Target, S-adenosylmethionine decarboxylase proenzyme: MNALGKHLILELKDCDAILLDNLDFIRESMLHAASSTGATVIGDTFHKFSPQGVTGVVAIAESHLCIHTWPEYEYAAADIFTCGESFDPNDAADEIIERLKSKTPSKTELIRGILPHLTEIPTY

Starting minibinder: GNEFPEEFVDFLSFLLSLFEEEEDPSEEEEELFEAFEAAMERMKNAKNRDEFMEAMDAIMAIYADLVLLKRRKSQ

Predicted starting complex, target first:
């Protein structure tokens, strides 16, 4: 790979609104997605807003996972960033999609840190 | 508006501290530290859920830039 990092962007549509507004469930789901892929969790912080919605972050050794939920739209936005090769963010993303029961998920991969001096320059 | 989640300030400050212990930060690193602190101030001043979430996203994008910069230096 000629890039330093990968950033997965998740649009989680048609989720279970009750699950999206459950702070403990969201935190446990994100922590499990991080740890089950072999990541070393440094810490986490999560917050539940009134009247609804959860936000949180899980920091791992060379990356992070974040989530924001809008139960009123049955929607969550999540992202996973890593700059290591031993952690595949797709495994964590698949778990998050399954746990939140998104019926219409989308995943976009961004390659970060493509540097001409380190690797071959990408072509169109 | 919701309560300000003070635990986020402590947690994000801890994350930044992992990079501030370097003896000789580059100009790029110093610019990122300043941007991180500015985004933290926006988060502290957020008036509602969505403003908080937007500020947190900006902070984590800057954190990712710091991680990438540190990785690049080890290549």
């Amino acid at each position: 790979m000629n890039a330093l990092g990968k950033h997965l962007i998740l649009e989680l549509k048609d989720c279970d609104a009750i699950l999206l507004d459950n702070l403990d469930f969201i935190r446990e789901s994100m922590l499990h997605a991080a740890s089950s892929t072999g990541a070393t969790v440094i810490g986490d912080t999560f917050h539940k807003f009134s009247p609804q919605g959860v936000t949180g972050v899980v920091a791992i050794a060379e990356s992070h996972l974040c989530i924001h939920t809008w139960p009123e739209y049955e929607y969550a936005a999540a992202d996973i960033f890593t700059c290591g090769e031993s952690f595949d963010p797709n495994d964590a993303a698949d778990e998050i999609i399954e746990r939140l029961k998104s019926k219409t998920p989308s995943k976009t991969e961004l390659i970060r840190g493509i540097l001409p001096h380190l690797t071959e320059i990408p072509t169109y | 508006g919701n309560e300000f989640p003070e635990e986020f300030v402590d947690f994000l400050s801890f994350l930044l501290s992992l990079f501030e212990e370097e003896e000789d930060p580059s100009e790029e690193e110093e610019e990122l530290f300043e941007a991180f602190e500015a985004a933290m101030e926006r988060m502290k001043n957020a008036k509602n859920r969505d403003e908080f979430m937007e500020a947190m996203d900006a902070i984590m994008a800057i954190y990712a830039d710091l991680v990438l910069l540190k990785r690049r230096k080890s290549q």

All structures and outcomes here are model predictions, and none has been tested by experiment.

## Design 1

Problem: Is F11L predicted to improve complementarity with the target?

Solution: No, predicted binding is about unchanged, and the starting design remains the current lead. In the binder's first helix, F11 covers target strand residues G43, D44, T45, V57 and A59. The smaller leucine keeps G43, D44 and T45, which suggests that the ring's extra reach is dispensable.

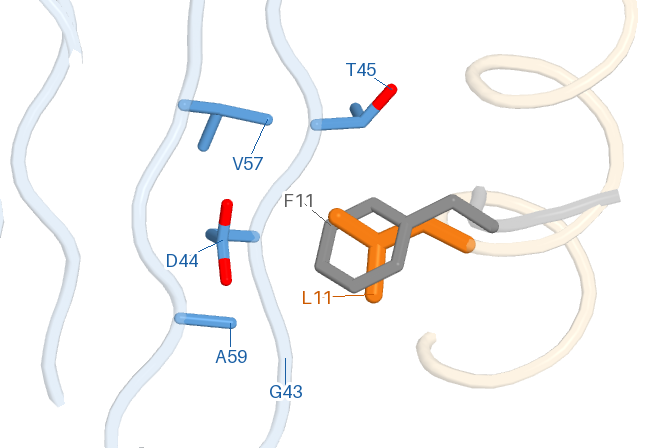
F11L beside target G43, D44, T45, V57 and A59, with the old side chain gray, the new one orange and target residues blue. Here and below, any dashes link polar atoms that lie close in one sampled model; the description keeps to bonds found in a majority of the models.

## Design 2

Problem: Can I order F4A without worrying about losing binding?

Solution: Yes, binding is expected to hold steady, so the current lead stays. Neither phenylalanine nor alanine makes lasting target contact from this binder loop position, which probably explains why the ring can go.

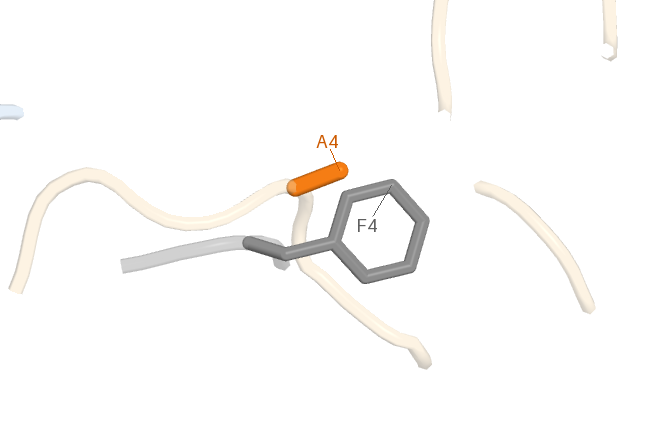
F4A, with no target residue close enough to be drawn.

## Design 3

Problem: If F4A, F11L and F52V were made together, would you expect a stronger or weaker binder?

Solution: Stronger, by prediction, and this becomes the current lead, carrying all three swaps forward. In the binder's third helix, V52 keeps the old ring's contact with target F49 but gives up T55. A4 and L11 behave as they do singly. The contacts offer no clear reason for the gain, and since F52V is never tried alone, the credit belongs to the combination.

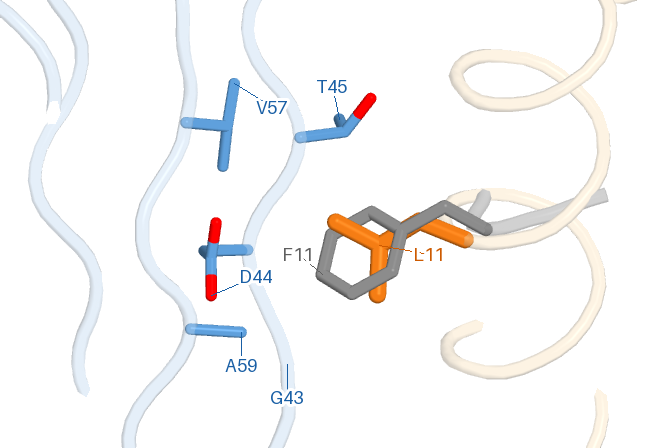
F11L beside target G43, D44, T45, V57 and A59.

## Design 4

Problem: Do E7F, M56Y and R72M disrupt the binder's modelled association with the target?

Solution: Yes, predicted association is severely disrupted, and the current lead stays. Each new side chain touches more of the target: F7 settles against T45, Y56 adds C66 to methionine's T55, V57 and H68, and M72 rests on L4 and L115. However, binder N2 loses its hydrogen bond to the target's S50 backbone, and binder P5 leaves target H47. The added bulk may shift the binder, though no single swap can be blamed.

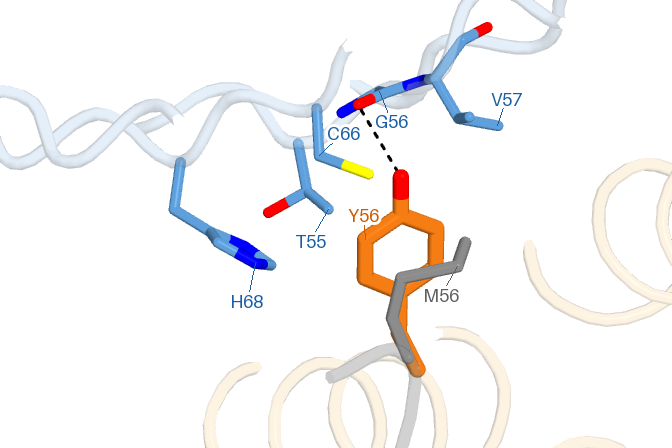
M56Y beside target T55, G56, V57, C66 and H68.

## Design 5

Problem: Do E34G, M53E and L68I improve the predicted fit at the interface?

Solution: No, modelled binding worsens, and the swaps are dropped. Binder E53 gives up methionine's contact with target F49 and hydrogen-bonds to T55, while I68 keeps leucine's target partners L4, F81 and R112. Position 34 makes no steady contact, but glycine could loosen the binder's second helix. That, the charge beside target W70, or isoleucine's shape might be responsible.

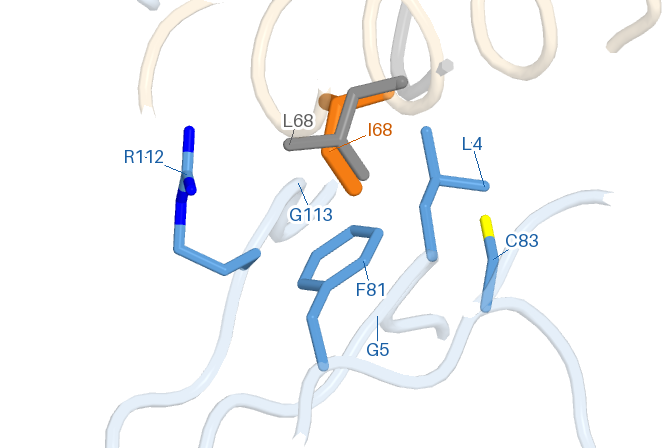
L68I beside target L4, G5, F81, C83, R112 and G113.

## Design 6

Problem: Can I order M60Q and expect to keep binding?

Solution: No, predicted binding drops sharply, so the current lead keeps methionine. From the third helix, M60 lies against target V57 and H64. Glutamine hydrogen-bonds to H64 and touches C66 but leaves V57. The likely lesson is that a hydrogen bond cannot repay the loss of nonpolar contact and the cost of stripping water from an amide here.

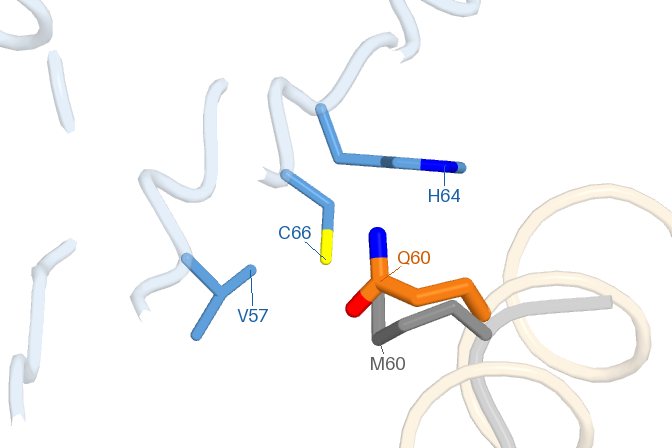
M60Q beside target V57, H64 and C66.

## Design 7

Problem: With N2L, M60F and L68E, would the predicted binder be stronger or weaker?

Solution: Much weaker in the model, and none is kept. Binder L2 loses asparagine's contacts with target F49 and S50, including the backbone hydrogen bond. E68 leaves target F81 and only grazes L4 and R112, despite the arginine's opposite charge. F60 keeps target V57 and H64 and adds C66. The losses at 2 and 68 are plausible causes, but the ring could also fit poorly.

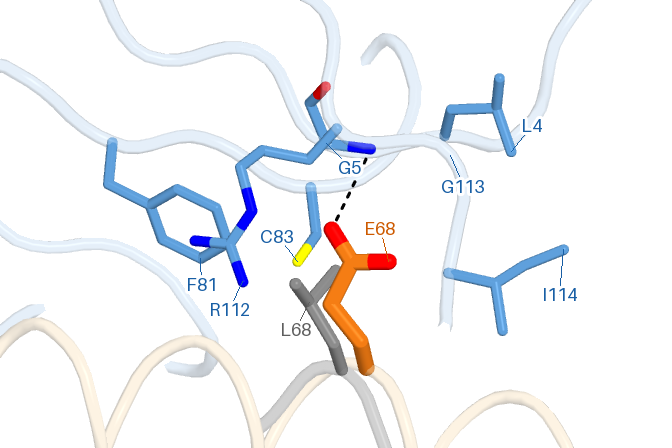
L68E beside target L4, G5, F81, C83, R112, G113 and I114.

## Design 8

Problem: Is M53I expected to disrupt association with the target?

Solution: No, predicted association is essentially unaffected, and the current lead stays. Isoleucine keeps methionine's contacts with target H68 and W70 but loses F49, while binder R49 comes to rest against W70. Reaching F49 from this position appears optional.

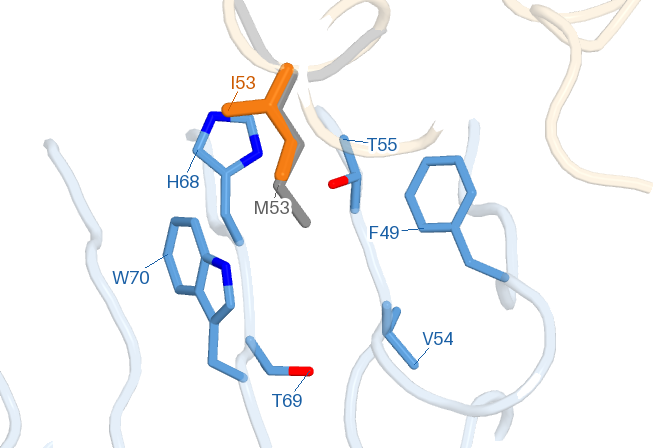
M53I beside target F49, V54, T55, H68, T69 and W70.

## Design 9

Problem: Does A61D improve modelled complementarity at the interface?

Solution: No, predicted binding is about the same, and the swap is not adopted. Alanine has no steady target contact, whereas aspartate forms a salt bridge with target R112. Meanwhile, binder D57 comes close to the like charge of target D79. These effects may cancel, or the salt bridge may simply be worth little.

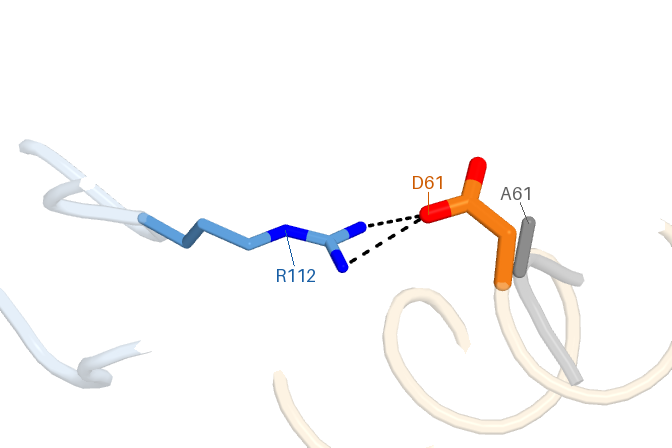
A61D beside target R112.

## Design 10

Problem: Can I order L11Q without risking a predicted loss of binding?

Solution: No, binding is expected to drop, so leucine stays. Glutamine trades leucine's packing along target G43, D44 and T45 for a hydrogen bond to T45. Binder L12 and L15 pick up contacts with that strand, apparently without compensating. As phenylalanine and leucine perform alike here, the position seems to need nonpolar bulk.

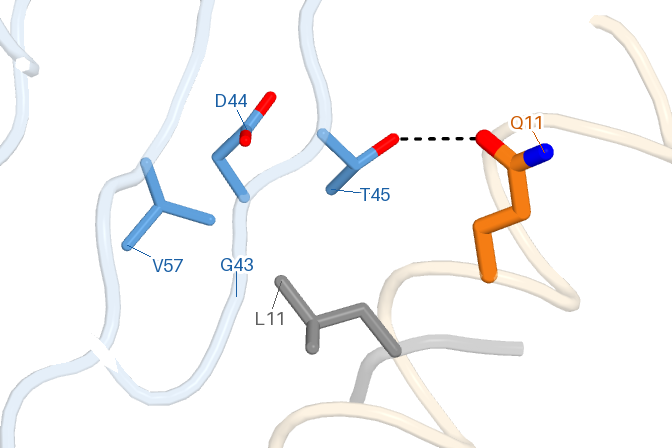
L11Q beside target G43, D44, T45 and V57.

## Design 11

Problem: If P5S, F8L and V67L were made, would you expect stronger or weaker binding?

Solution: Neither; predicted binding is comparable to the current lead, which stays. Binder S5 loses proline's contact with target H47, L8 keeps target T45, F46 and H47 but not T55, and L67 keeps target E62 and F81 but not C83. Binder A4 and E7 now engage H47, with E7 also hydrogen-bonding to T45, which may offset the losses.

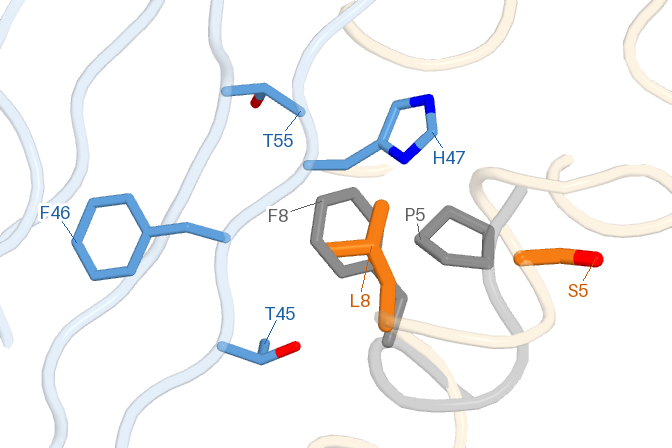
F8L and P5S beside target T45, F46, H47 and T55.

## Design 12

Problem: Does M53A disrupt the predicted association with the target?

Solution: No, modelled association is about the same, and the current lead keeps M53. Of methionine's target partners F49, H68 and W70, alanine retains only H68. Binder R49 now lies against W70 and binder D50 hydrogen-bonds to it, perhaps filling in. As with M53I, the long side chain seems unnecessary.

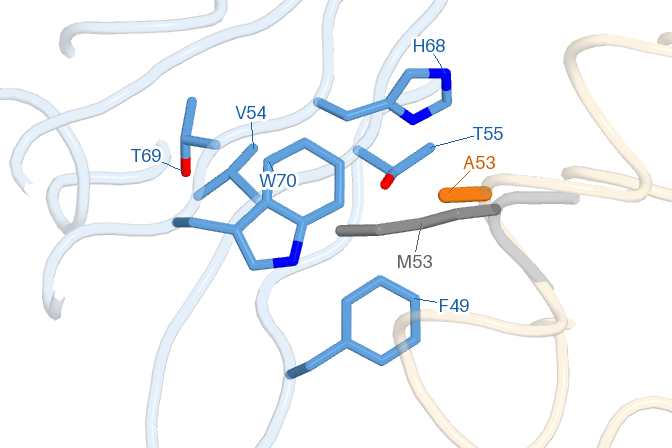
M53A beside target F49, V54, T55, H68, T69 and W70.

## Design 13

Problem: Are F8Y, R49F and V67L predicted to improve complementarity?

Solution: No, computed binding worsens greatly, and the swaps are discarded. Binder Y8 keeps phenylalanine's contacts and adds hydrogen bonds to the target backbone at H47 and T55, while L67 again loses target C83. Phenylalanine at binder position 49 touches target F49 and W70 but forfeits arginine's salt bridge to E72 and hydrogen bond to the Q52 backbone. That loss is a reasonable suspect, although a buried Y8 hydroxyl could also be costly.

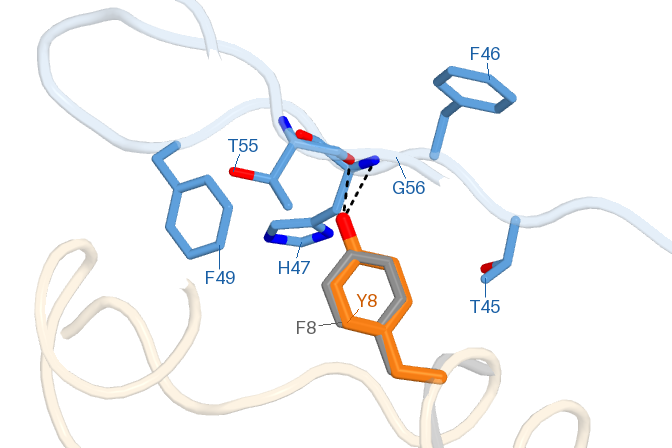
F8Y beside target T45, F46, H47, F49, T55 and G56.

## Design 14

Problem: Can I order L11N and count on predicted binding holding up?

Solution: No, binding likely drops according to the model, and the current lead stays. Asparagine leaves target G43 and D44 and only brushes T45. Binder R71 also loses a salt bridge with target E62. Asparagine is close to leucine in size, so this result, together with L11Q, points to polarity as the problem.

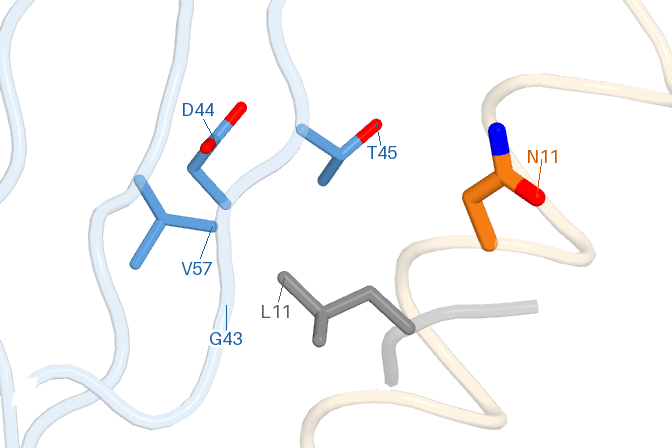
L11N beside target G43, D44, T45 and V57.

## Design 15

Problem: If V67N were made, would you predict a stronger or weaker binder?

Solution: Stronger in the model, and V67N joins the current lead. In the third helix, valine touches target E62, F81 and C83, whereas asparagine lies against the target's loop residue S63. Binder Y63 also reaches S63 and binder L68 gains target C83, though the salt bridge from binder R71 to target E62 is lost. A small polar side chain may suit this polar loop and let its neighbors settle, but no new hydrogen bond accounts for the gain.

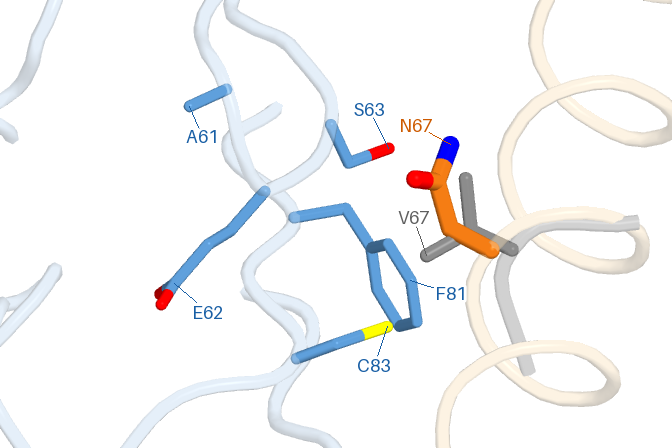
V67N beside target A61, E62, S63, F81 and C83.

## Design 16

Problem: Are L12F, M53I and L68I expected to disrupt association?

Solution: Yes, predicted association weakens, so the current lead stays. Binder F12 reaches target V57, where leucine has no lasting contact. I53 again loses target F49, and I68 keeps target L4, F81 and R112 but loses C83. M53I alone is neutral in the earlier lead, so suspicion leans toward the new ring or the branched isoleucine at 68, neither tested singly.

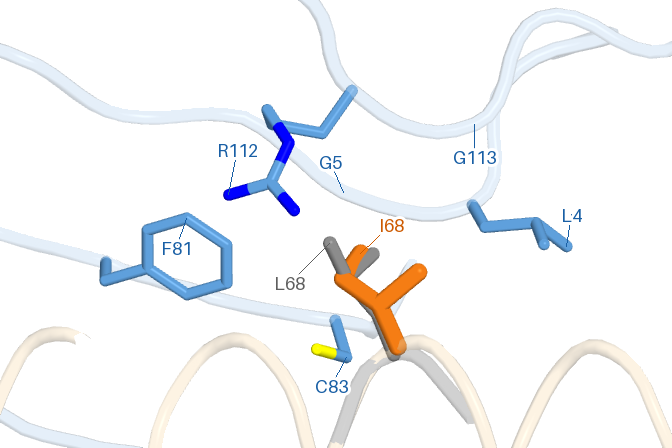
L68I beside target L4, G5, F81, C83, R112 and G113.

## Design 17

Problem: Do E7I, R49L and R72Q improve the modelled fit to the target?

Solution: No, predicted binding is far worse, and none is carried forward. Binder I7 gains a backbone hydrogen bond with target T45, and Q72 touches target L4 as arginine does. Binder L49 still contacts target F49 but cannot make arginine's bonds to Q52 and E72. This echoes design 13 and hints that R49 matters, although other swaps accompany it both times.

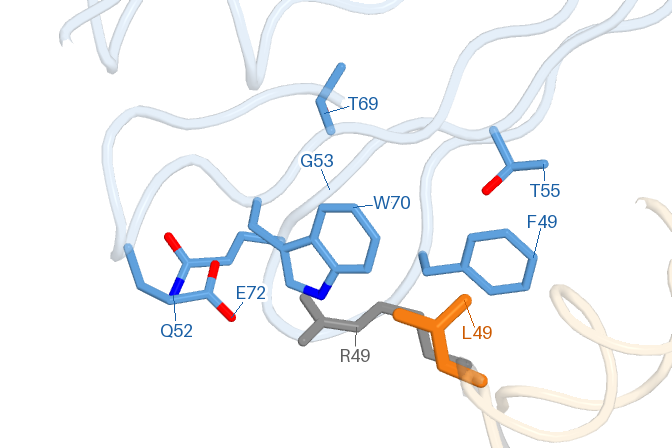
R49L beside target F49, Q52, G53, T55, T69, W70 and E72.

## Design 18

Problem: Can I order M53I, M56V and N67Q without expecting to lose binding?

Solution: No, predicted binding falls, and the current lead stays. Binder I53 loses target F49, and the shorter V56 keeps target H68 but no longer reaches T55 or V57. The longer Q67 leaves target S63 for E62 and F81, much like the earlier valine. Either of the last two swaps could contribute.

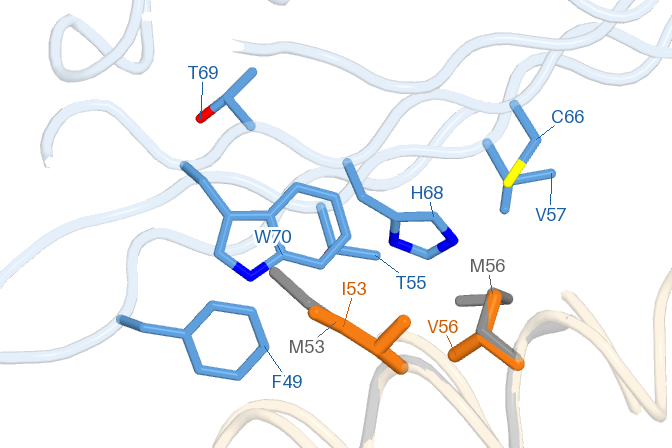
M53I and M56V beside target F49, T55, V57, C66, H68, T69 and W70.

## What this target wants

The best design overall is design 15, which carries F4A, F11L, F52V and V67N and is predicted to bind better than the start.

Final sequence: GNEAPEEFVDLLSFLLSLFEEEEDPSEEEEELFEAFEAAMERMKNAKNRDEVMEAMDAIMAIYADLNLLKRRKSQ

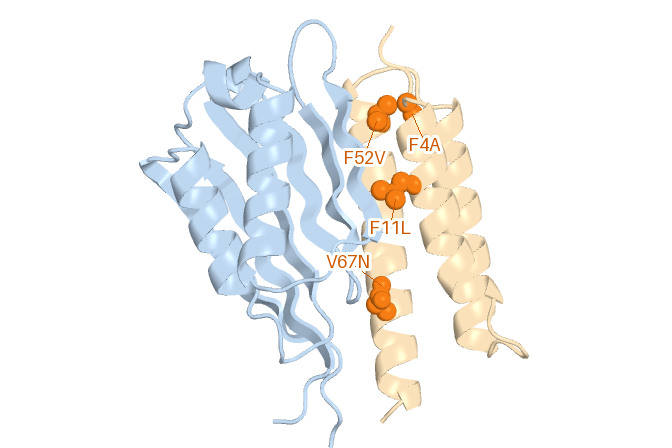
The final complex, with the target pale blue, the binder pale orange and side chains that differ from the start as orange spheres.

The predictions favor nonpolar side chains from the binder's first and third helices lying across the target's strands. Single swaps support methionine at binder position 60, against target V57 and H64, and leucine or phenylalanine at 11, along target G43 to T45. Amides at these positions lower predicted binding even when they form hydrogen bonds. At 67, by contrast, asparagine beside target S63 is favored over valine.

Combined swaps suggest, less firmly, keeping binder R49 for its bonds to target Q52 and E72, M56 for its reach to target T55, V57 and H68, and L68 against target L4, F81, C83 and R112. Binder F8 covers target T45 to H47, though leucine is tolerated there in one combination, and V52 is favored alongside A4 and L11.

Binder positions 4, 53 and 61 tolerate the single swaps tried. Overall, the predictions favor preserving the nonpolar contacts and the R49 salt bridge, and avoiding added bulk or polar groups whose only merit is an extra contact.